# Editing a nanobody against lumazine-binding protein

The target is a lumazine-binding protein, or possibly one domain of it: MNNTRIFVLVFLLAINFAYAQNSGEEMVKRTIDSFFEAFHQQDSMALKETVSKDIVLQTIGKDADGREVVKTDNFSHFLRSIVSIPVTTKFEEKIKSYNIQIDGAMANAWTNYEFWVNDSFSHCGVNSFQLFNDQGTYKIIYLIDTRRKEGCE

The binder is a nanobody with this starting sequence: EVQLVESGGGLVQPGGSLRLSCAASGFIFDVYYMSWVRQAPGKGLEWVATIDDDGSNTYYVDSVKGRFTISRDNAKKSLYLQMNSLRAEDTAVYYCARDPKFFRYPGDVRFFDHRGQGTLVTVSS

The two are predicted to dock like this:
Amino acid sequence: MNNTRIFVLVFLLAINFAYAQNSGEEMVKRTIDSFFEAFHQQDSMALKETVSKDIVLQTIGKDADGREVVKTDNFSHFLRSIVSIPVTTKFEEKIKSYNIQIDGAMANAWTNYEFWVNDSFSHCGVNSFQLFNDQGTYKIIYLIDTRRKEGCE
Amino acid sequence: EVQLVESGGGLVQPGGSLRLSCAASGFIFDVYYMSWVRQAPGKGLEWVATIDDDGSNTYYVDSVKGRFTISRDNAKKSLYLQMNSLRAEDTAVYYCARDPKFFRYPGDVRFFDHRGQGTLVTVSS
Repeated sequence: MNNTRIFVLVFLLAINFAYAQNSGEEMVKRTIDSFFEAFHQQDSMALKETVSKDIVLQTIGKDADGREVVKTDNFSHFLRSIVSIPVTTKFEEKIKSYNIQIDGAMANAWTNYEFWVNDSFSHCGVNSFQLFNDQGTYKIIYLIDTRRKEGCE
Repeated sequence: EVQLVESGGGLVQPGGSLRLSCAASGFIFDVYYMSWVRQAPGKGLEWVATIDDDGSNTYYVDSVKGRFTISRDNAKKSLYLQMNSLRAEDTAVYYCARDPKFFRYPGDVRFFDHRGQGTLVTVSS
């Protein structure tokens, strides 16, 4: 195999790897976008379709002494609370960026976000997702977030 | 029908203490975060404190940290605010508020879908 055939083969392999990586990242992004679309529409059934049955949902908050702690939230309580928000309250989580890594059936995503209520800024932070490719569809298996009003991107 | 009924307000001297209570009915209490908000005379609503659905995390506006303690009893469907070291600027009508969202930033009053009629706290010499 001469140098030209080797360069062509390496180039074709690199193209195929880049396509597979971009396709996987678009699939992950689609799941995340579907989660927030369902969230914005207050659609509990659509929300369930984007997550695993045993999803872990967490937020970093503060205890009474001001110490940062991790709160594990009940996903069914989250669903009930979302559908109870009055339809006159417009809210939107705006994803500002995606940083996605894929290793086979596992993916993670680091997303900077802003949260808006009635077209006014509320807060920003980061979502950290873990996802599992369940027979061709990524499902969110873990989500933890931070929240702040300063240092937004 | 969702009902929130506040009680325990009154007249107190600076440095004094009061304990506010809120009785909840008409909804599954332990699903919701609960908050206290207040309205001083001639002012808008100010968030005071929030407590998680199981009581594991609490959040306070800076002006009350170390003086006020929010708590809940899910078996009694009740929310409480222990107010110590009261100051004249704490004078307000205090409202118990239901918070239907886990993802909100503490202090965002725009998500409160129900609140009670309020209880008046007056801090005066």

The site includes a helical stretch around target His77 and Phe78, a hydrophobic patch formed by Ile85, Phe91, Phe115 and Val117, and polar residues such as Lys71, Asp73, Ser122 and Arg147. Numbering runs sequentially along each chain and follows no antibody convention. All structures and binding effects described here are predictions, not measurements. Each mutant is compared with its parent, the best design so far.

1. Changing binder aspartate 54 to tryptophan and tyrosine 105 to glutamate weakens predicted binding. In the parent, Asp54 in CDR2 has no steady partner, while Tyr105 in CDR3 lies against target His123, Arg147, Arg148 and Lys149. The mutant cannot be placed reliably, so either added bulk or the lost ring could be responsible.

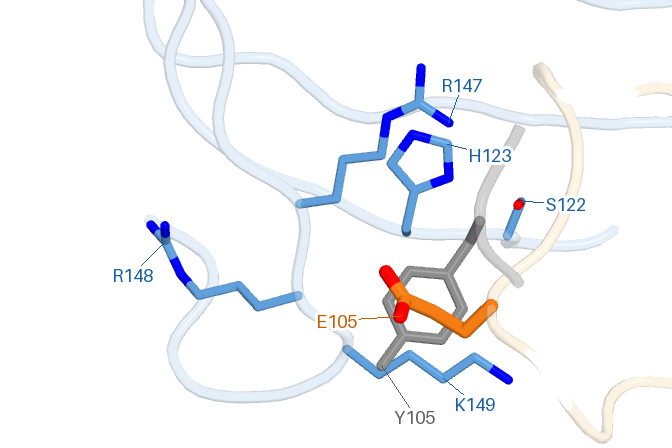
Binder tyrosine 105 to glutamate, with the old side chain gray, the new one orange, and target residues including His123, Arg147 and Lys149 blue. In every panel, a dashed line is a polar contact in that particular model; only those that persist from model to model count as bonds in the text.

2. With aspartate 53 to leucine and phenylalanine 103 to aspartate, predicted affinity falls sharply. The parent's Asp53 hydrogen-bonds to target His77, and its Phe103 rests on target Phe39 and Phe78. No dependable pose emerges. Removing a polar partner and putting charge beside aromatic rings could both be costly.

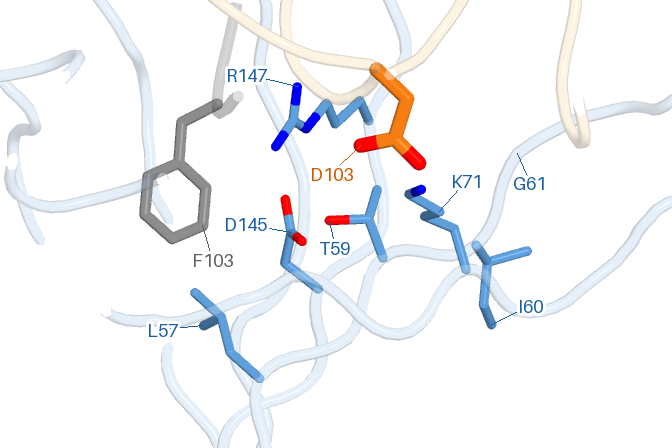
Phenylalanine 103 to aspartate, overlaid on the parent's pose near target Thr59, Lys71 and Arg147.

3. Aspartate 54 to asparagine with arginine 110 to serine makes the modelled binder far less sticky. Arg110 in CDR3 had leaned on target Val117 and hydrogen-bonded to its backbone. Serine may be too short for this, but the mutant's placement is uncertain and neither edit is isolated.

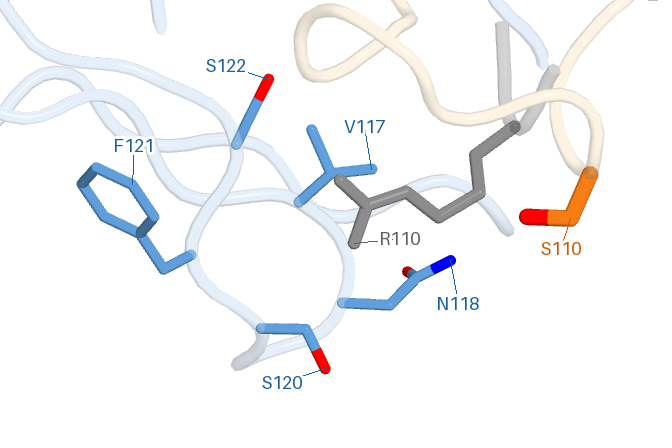
Arginine 110 to serine, overlaid on the parent's pose near target Val117, Ser120 and Phe121.

4. Threonine 58 to phenylalanine is judged about equal to the parent in predicted binding. This CDR2 threonine only grazes target Ala64, whereas phenylalanine meets Asp63 and Ala64 and makes a main-chain hydrogen bond with Lys62. Binder Asn57 also engages target Lys62. The extra contacts bring no clear benefit, and the edit is not kept.

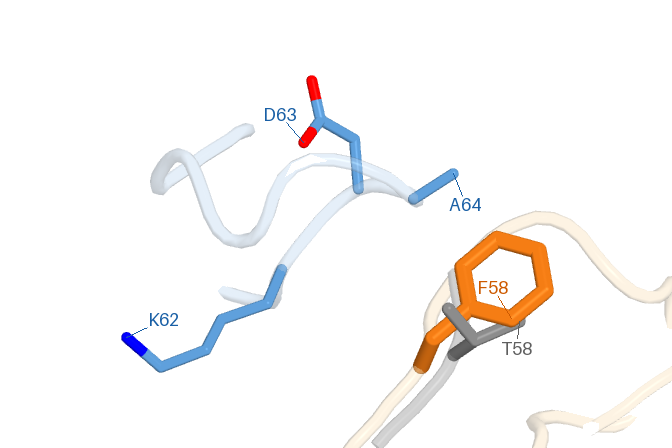
Threonine 58 to phenylalanine beside target Lys62, Asp63 and Ala64.

5. The mutant with valine 31 to glutamine and tyrosine 59 to aspartate is expected to bind much more weakly. Val31 in CDR1 had sat against target His77, while Tyr59 in CDR2 only brushed Lys62. Both replacements are more polar, but without a trustworthy pose the cause stays open.

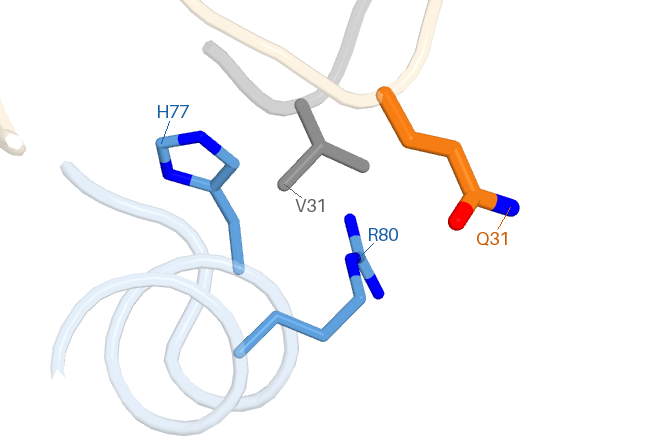
Valine 31 to glutamine beside target His77 and Arg80.

6. For aspartate 108 to asparagine, predicted binding deteriorates badly. Asp108 in CDR3 hydrogen-bonds to target Ser122 in the parent, and the mutant finds no convincing position. Since asparagine is nearly the same size, the charge or the second acceptor oxygen probably matters.

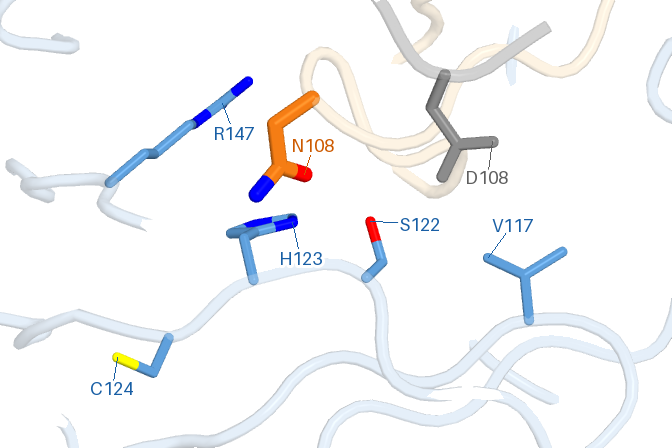
Aspartate 108 to asparagine, overlaid on the parent's pose near target Ser122, His123 and Arg147.

7. Combining phenylalanine 102 to alanine with aspartate 108 to asparagine greatly weakens computed binding. The parent's Phe102 in CDR3 touches target Phe78 and makes a backbone hydrogen bond to Arg147. The pose is again unresolved. Because the edit at 108 is so damaging alone, we learn little about losing the ring.

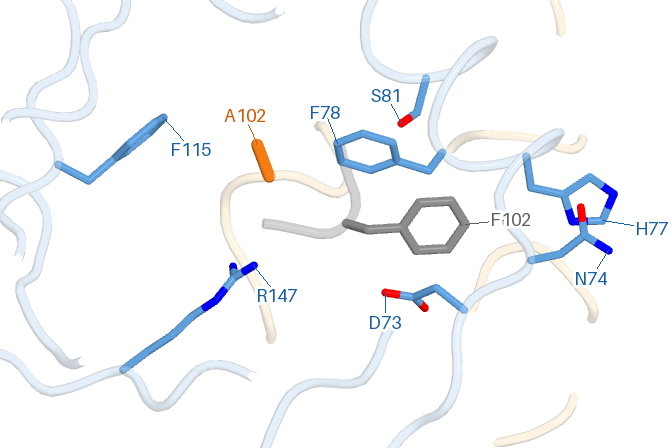
Phenylalanine 102 to alanine among target His77, Phe78, Ser81 and Arg147.

8. With valine 31 to asparagine and tyrosine 33 to arginine, predicted affinity drops steeply. In the parent's CDR1, Val31 contacts target His77 and Tyr33 hydrogen-bonds to Asp73. Arginine might seem a natural partner for that aspartate, but no reliable complex supports the pairing, and either edit could be at fault.

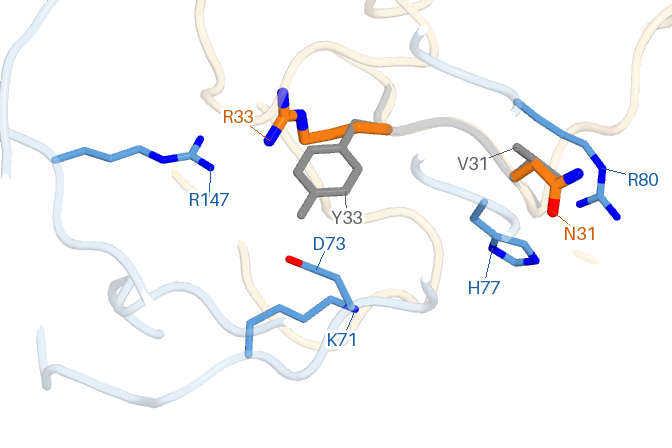
Valine 31 to asparagine and tyrosine 33 to arginine, overlaid on the parent's pose near target Asp73, His77 and Arg80.

9. Tyrosine 105 to isoleucine makes the modelled binder stickier. Isoleucine keeps the tyrosine's contacts with target His123, Arg147, Arg148 and Lys149, suggesting that a compact nonpolar group is enough against their ring and carbon stems. Binder Arg104 loses its backbone hydrogen bond to target Arg147, but CDR1 gains contacts. Its Asp30 forms a salt bridge with target Arg80, Val31 reaches Ser81, and Tyr32 hydrogen-bonds to the Ser84 backbone. The benefit may therefore come partly from how the whole binder sits. This mutant becomes the parent.

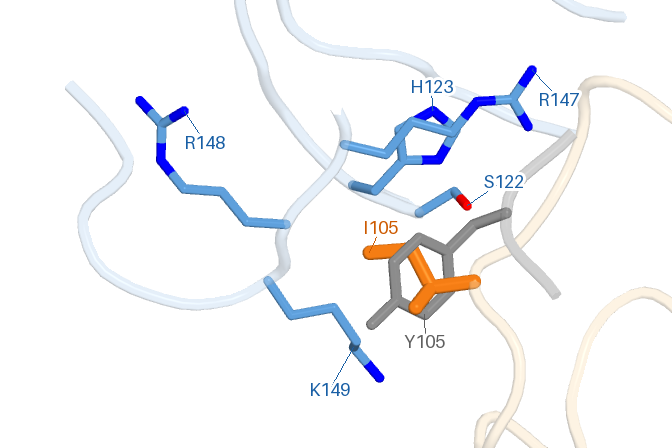
Tyrosine 105 to isoleucine beside target His123, Arg147, Arg148 and Lys149.

10. Phenylalanine 103 to asparagine is judged worse than the new parent in predicted binding. In this parent, Phe103 sits differently than at the start, covering target Ile85, Thr89, Phe91, Phe115 and Val117, with a backbone hydrogen bond to Ser122. Asparagine only skims Ser122 and Arg147, and binder Phe102 lets go of target Phe78 and Ser81. A small amide seems poorly suited to this greasy patch.

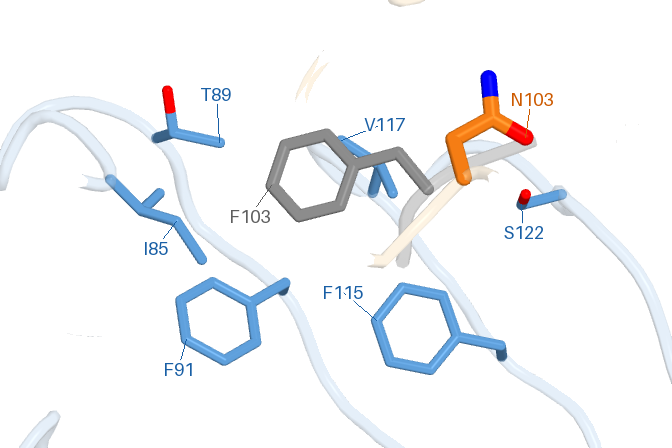
Phenylalanine 103 to asparagine among target Ile85, Phe91, Phe115 and Val117.

11. The proline 100 to leucine mutant is expected to bind far more weakly. This CDR3 proline has no persistent target contact, and leucine scarcely reaches Ile85. Meanwhile binder Phe103 loses target Ile85 and its backbone bond to Ser122, and binder Ile105 loses Arg148. Proline may help shape the loop in this parent.

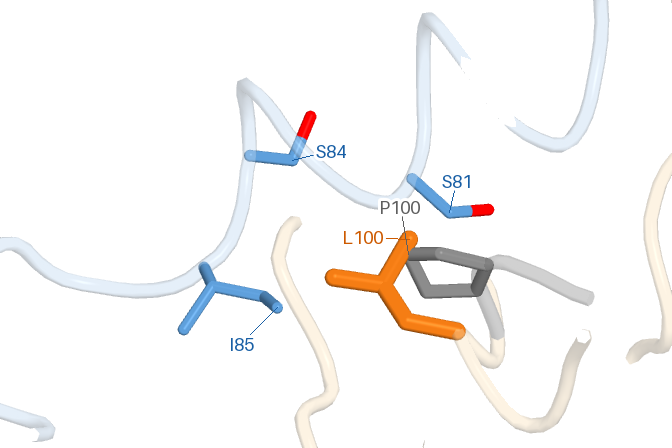
Proline 100 to leucine near target Ser81, Ser84 and Ile85, with the parent overlaid on the mutant's pose.

12. For phenylalanine 103 to leucine, predicted binding holds about steady. Leucine retains target Ile85, Phe91, Phe115, Val117 and the backbone bond to Ser122, though it misses Thr89, and binder Phe102 loses target Ile85 and Phe115. Set beside the asparagine result, this suggests that hydrophobicity matters more here than aromaticity. The parent keeps phenylalanine.

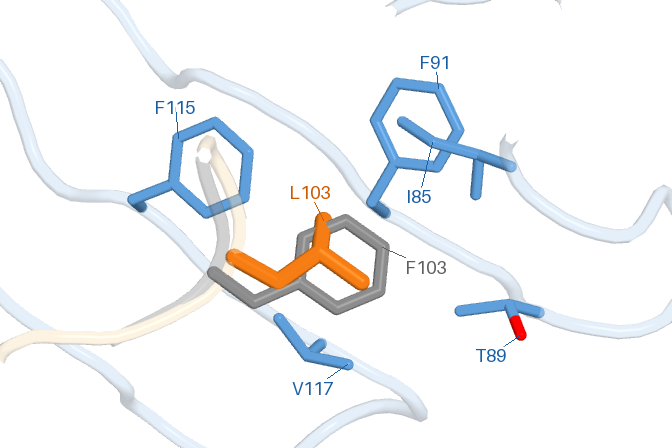
Phenylalanine 103 to leucine among target Ile85, Thr89, Phe91, Phe115 and Val117.

13. Pairing proline 100 to leucine with arginine 104 to phenylalanine strengthens predicted binding. Leu100 now settles against target Ile85. Arg104 had only glancing contact with target Ser122, His123 and Arg147, and phenylalanine merely brushes Arg147. Binder Phe103 still loses its backbone bond to target Ser122, and Ile105 its contact with Arg148. Leucine alone fared badly in the same parent, so the edit at 104 makes the difference in this combination, although its own contacts do not explain why. It may reshape the loop or relieve repulsion near Arg147. Both edits are carried forward.

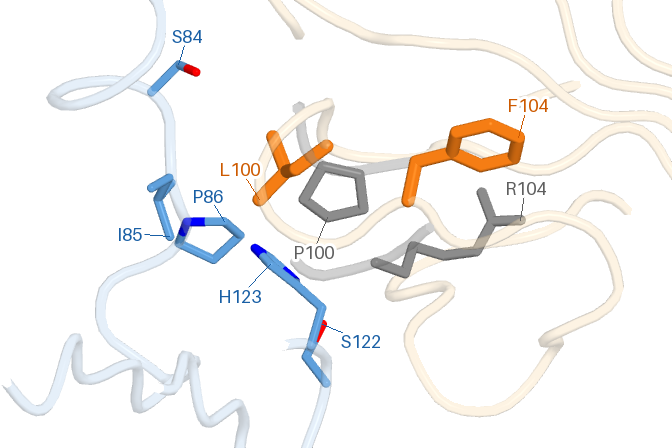
Arginine 104 to phenylalanine and proline 100 to leucine, with target Ile85, Pro86, Ser122 and His123.

14. With isoleucine 105 to asparagine and arginine 110 to histidine, computed affinity falls a long way. The parent's Ile105 lies against target His123 and Lys149, and its Arg110 hydrogen-bonds to the backbone of target Phe121. The mutant has no well-defined pose. Lost nonpolar packing and shorter reach are both plausible causes.

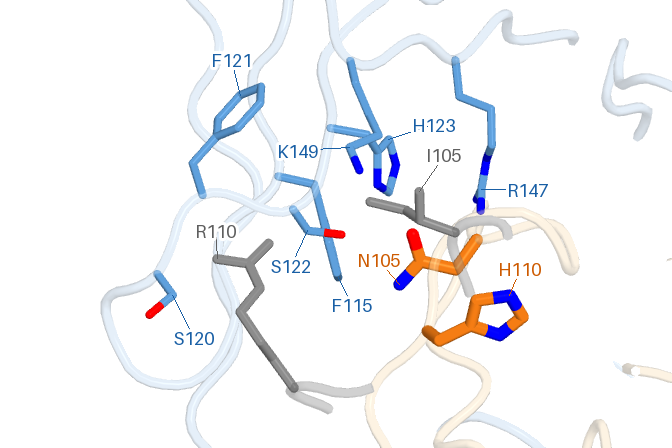
Isoleucine 105 to asparagine and arginine 110 to histidine, overlaid on the parent's pose near target Phe121, His123 and Lys149.

15. Lysine 101 to proline makes the modelled binder much less sticky. Lys101 in CDR3 had a salt bridge with target Asp73 and a backbone hydrogen bond to Arg147. Proline, lacking both charge and a backbone NH, contacts Ile85 instead, while binder Leu100 loses that contact. Binder Asp30 and Asp54 also lose their links to target His77 and Lys71, respectively. New packing by binder Phe102 and Phe103 apparently cannot compensate.

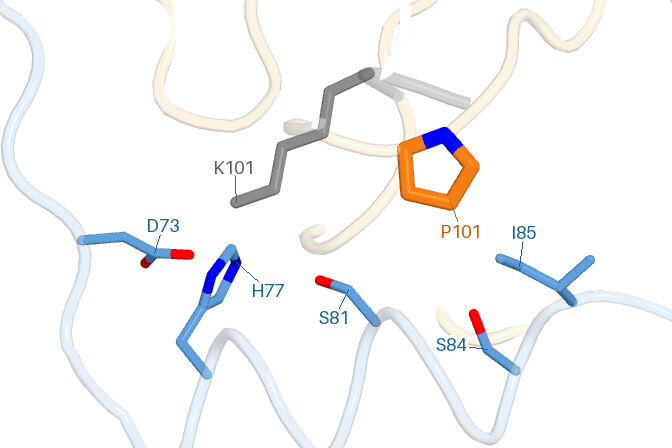
Lysine 101 to proline near target Asp73, His77 and Ile85.

The best design is mutant 13, which carries Leu100, Phe104 and Ile105: EVQLVESGGGLVQPGGSLRLSCAASGFIFDVYYMSWVRQAPGKGLEWVATIDDDGSNTYYVDSVKGRFTISRDNAKKSLYLQMNSLRAEDTAVYYCARDLKFFFIPGDVRFFDHRGQGTLVTVSS

It is predicted to bind far better than the starting nanobody, with moderate confidence in the modelled interface.

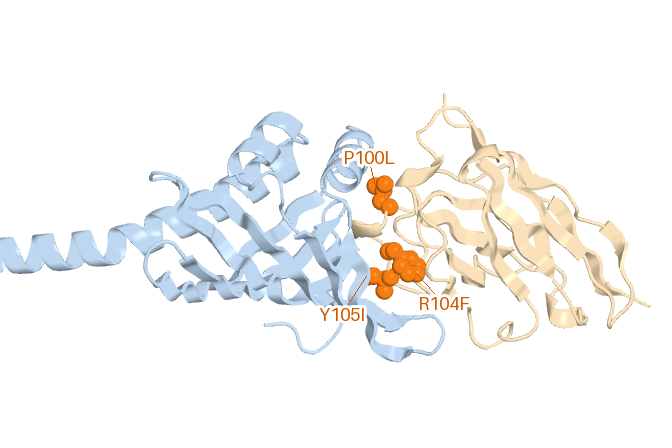
The final complex, with the target pale blue, the binder pale orange, and side chains that differ from the start as orange spheres.

The predictions favor a hydrophobic CDR3 at the centre of this site. Binder Phe102 lies against target Phe78, Ser81, Ile82, Ile85 and Phe115. Position 103 needs a sizeable nonpolar side chain, phenylalanine or leucine, for target Phe91, Phe115 and Val117, and binder Phe111 also covers Val117. Isoleucine is preferred to tyrosine at 105, against target His123 and Lys149. Leucine at 100 is favored only alongside Phe104.

Around that centre, the models favor matched polar partners. Binder Asp52, Asp53 and Asp54 pair with target Lys71, Lys101 pairs with target Asp73, and Arg110 reaches the target backbone at Phe121. CDR1 residues 30 to 32 follow the helix from target His77 to Ser84. The predictions argue against small polar side chains at 103, proline at 101, and asparagine in place of Asp108, even though that aspartate is not among the final contacts. Extra contacts from position 58 alone bring no clear predicted gain.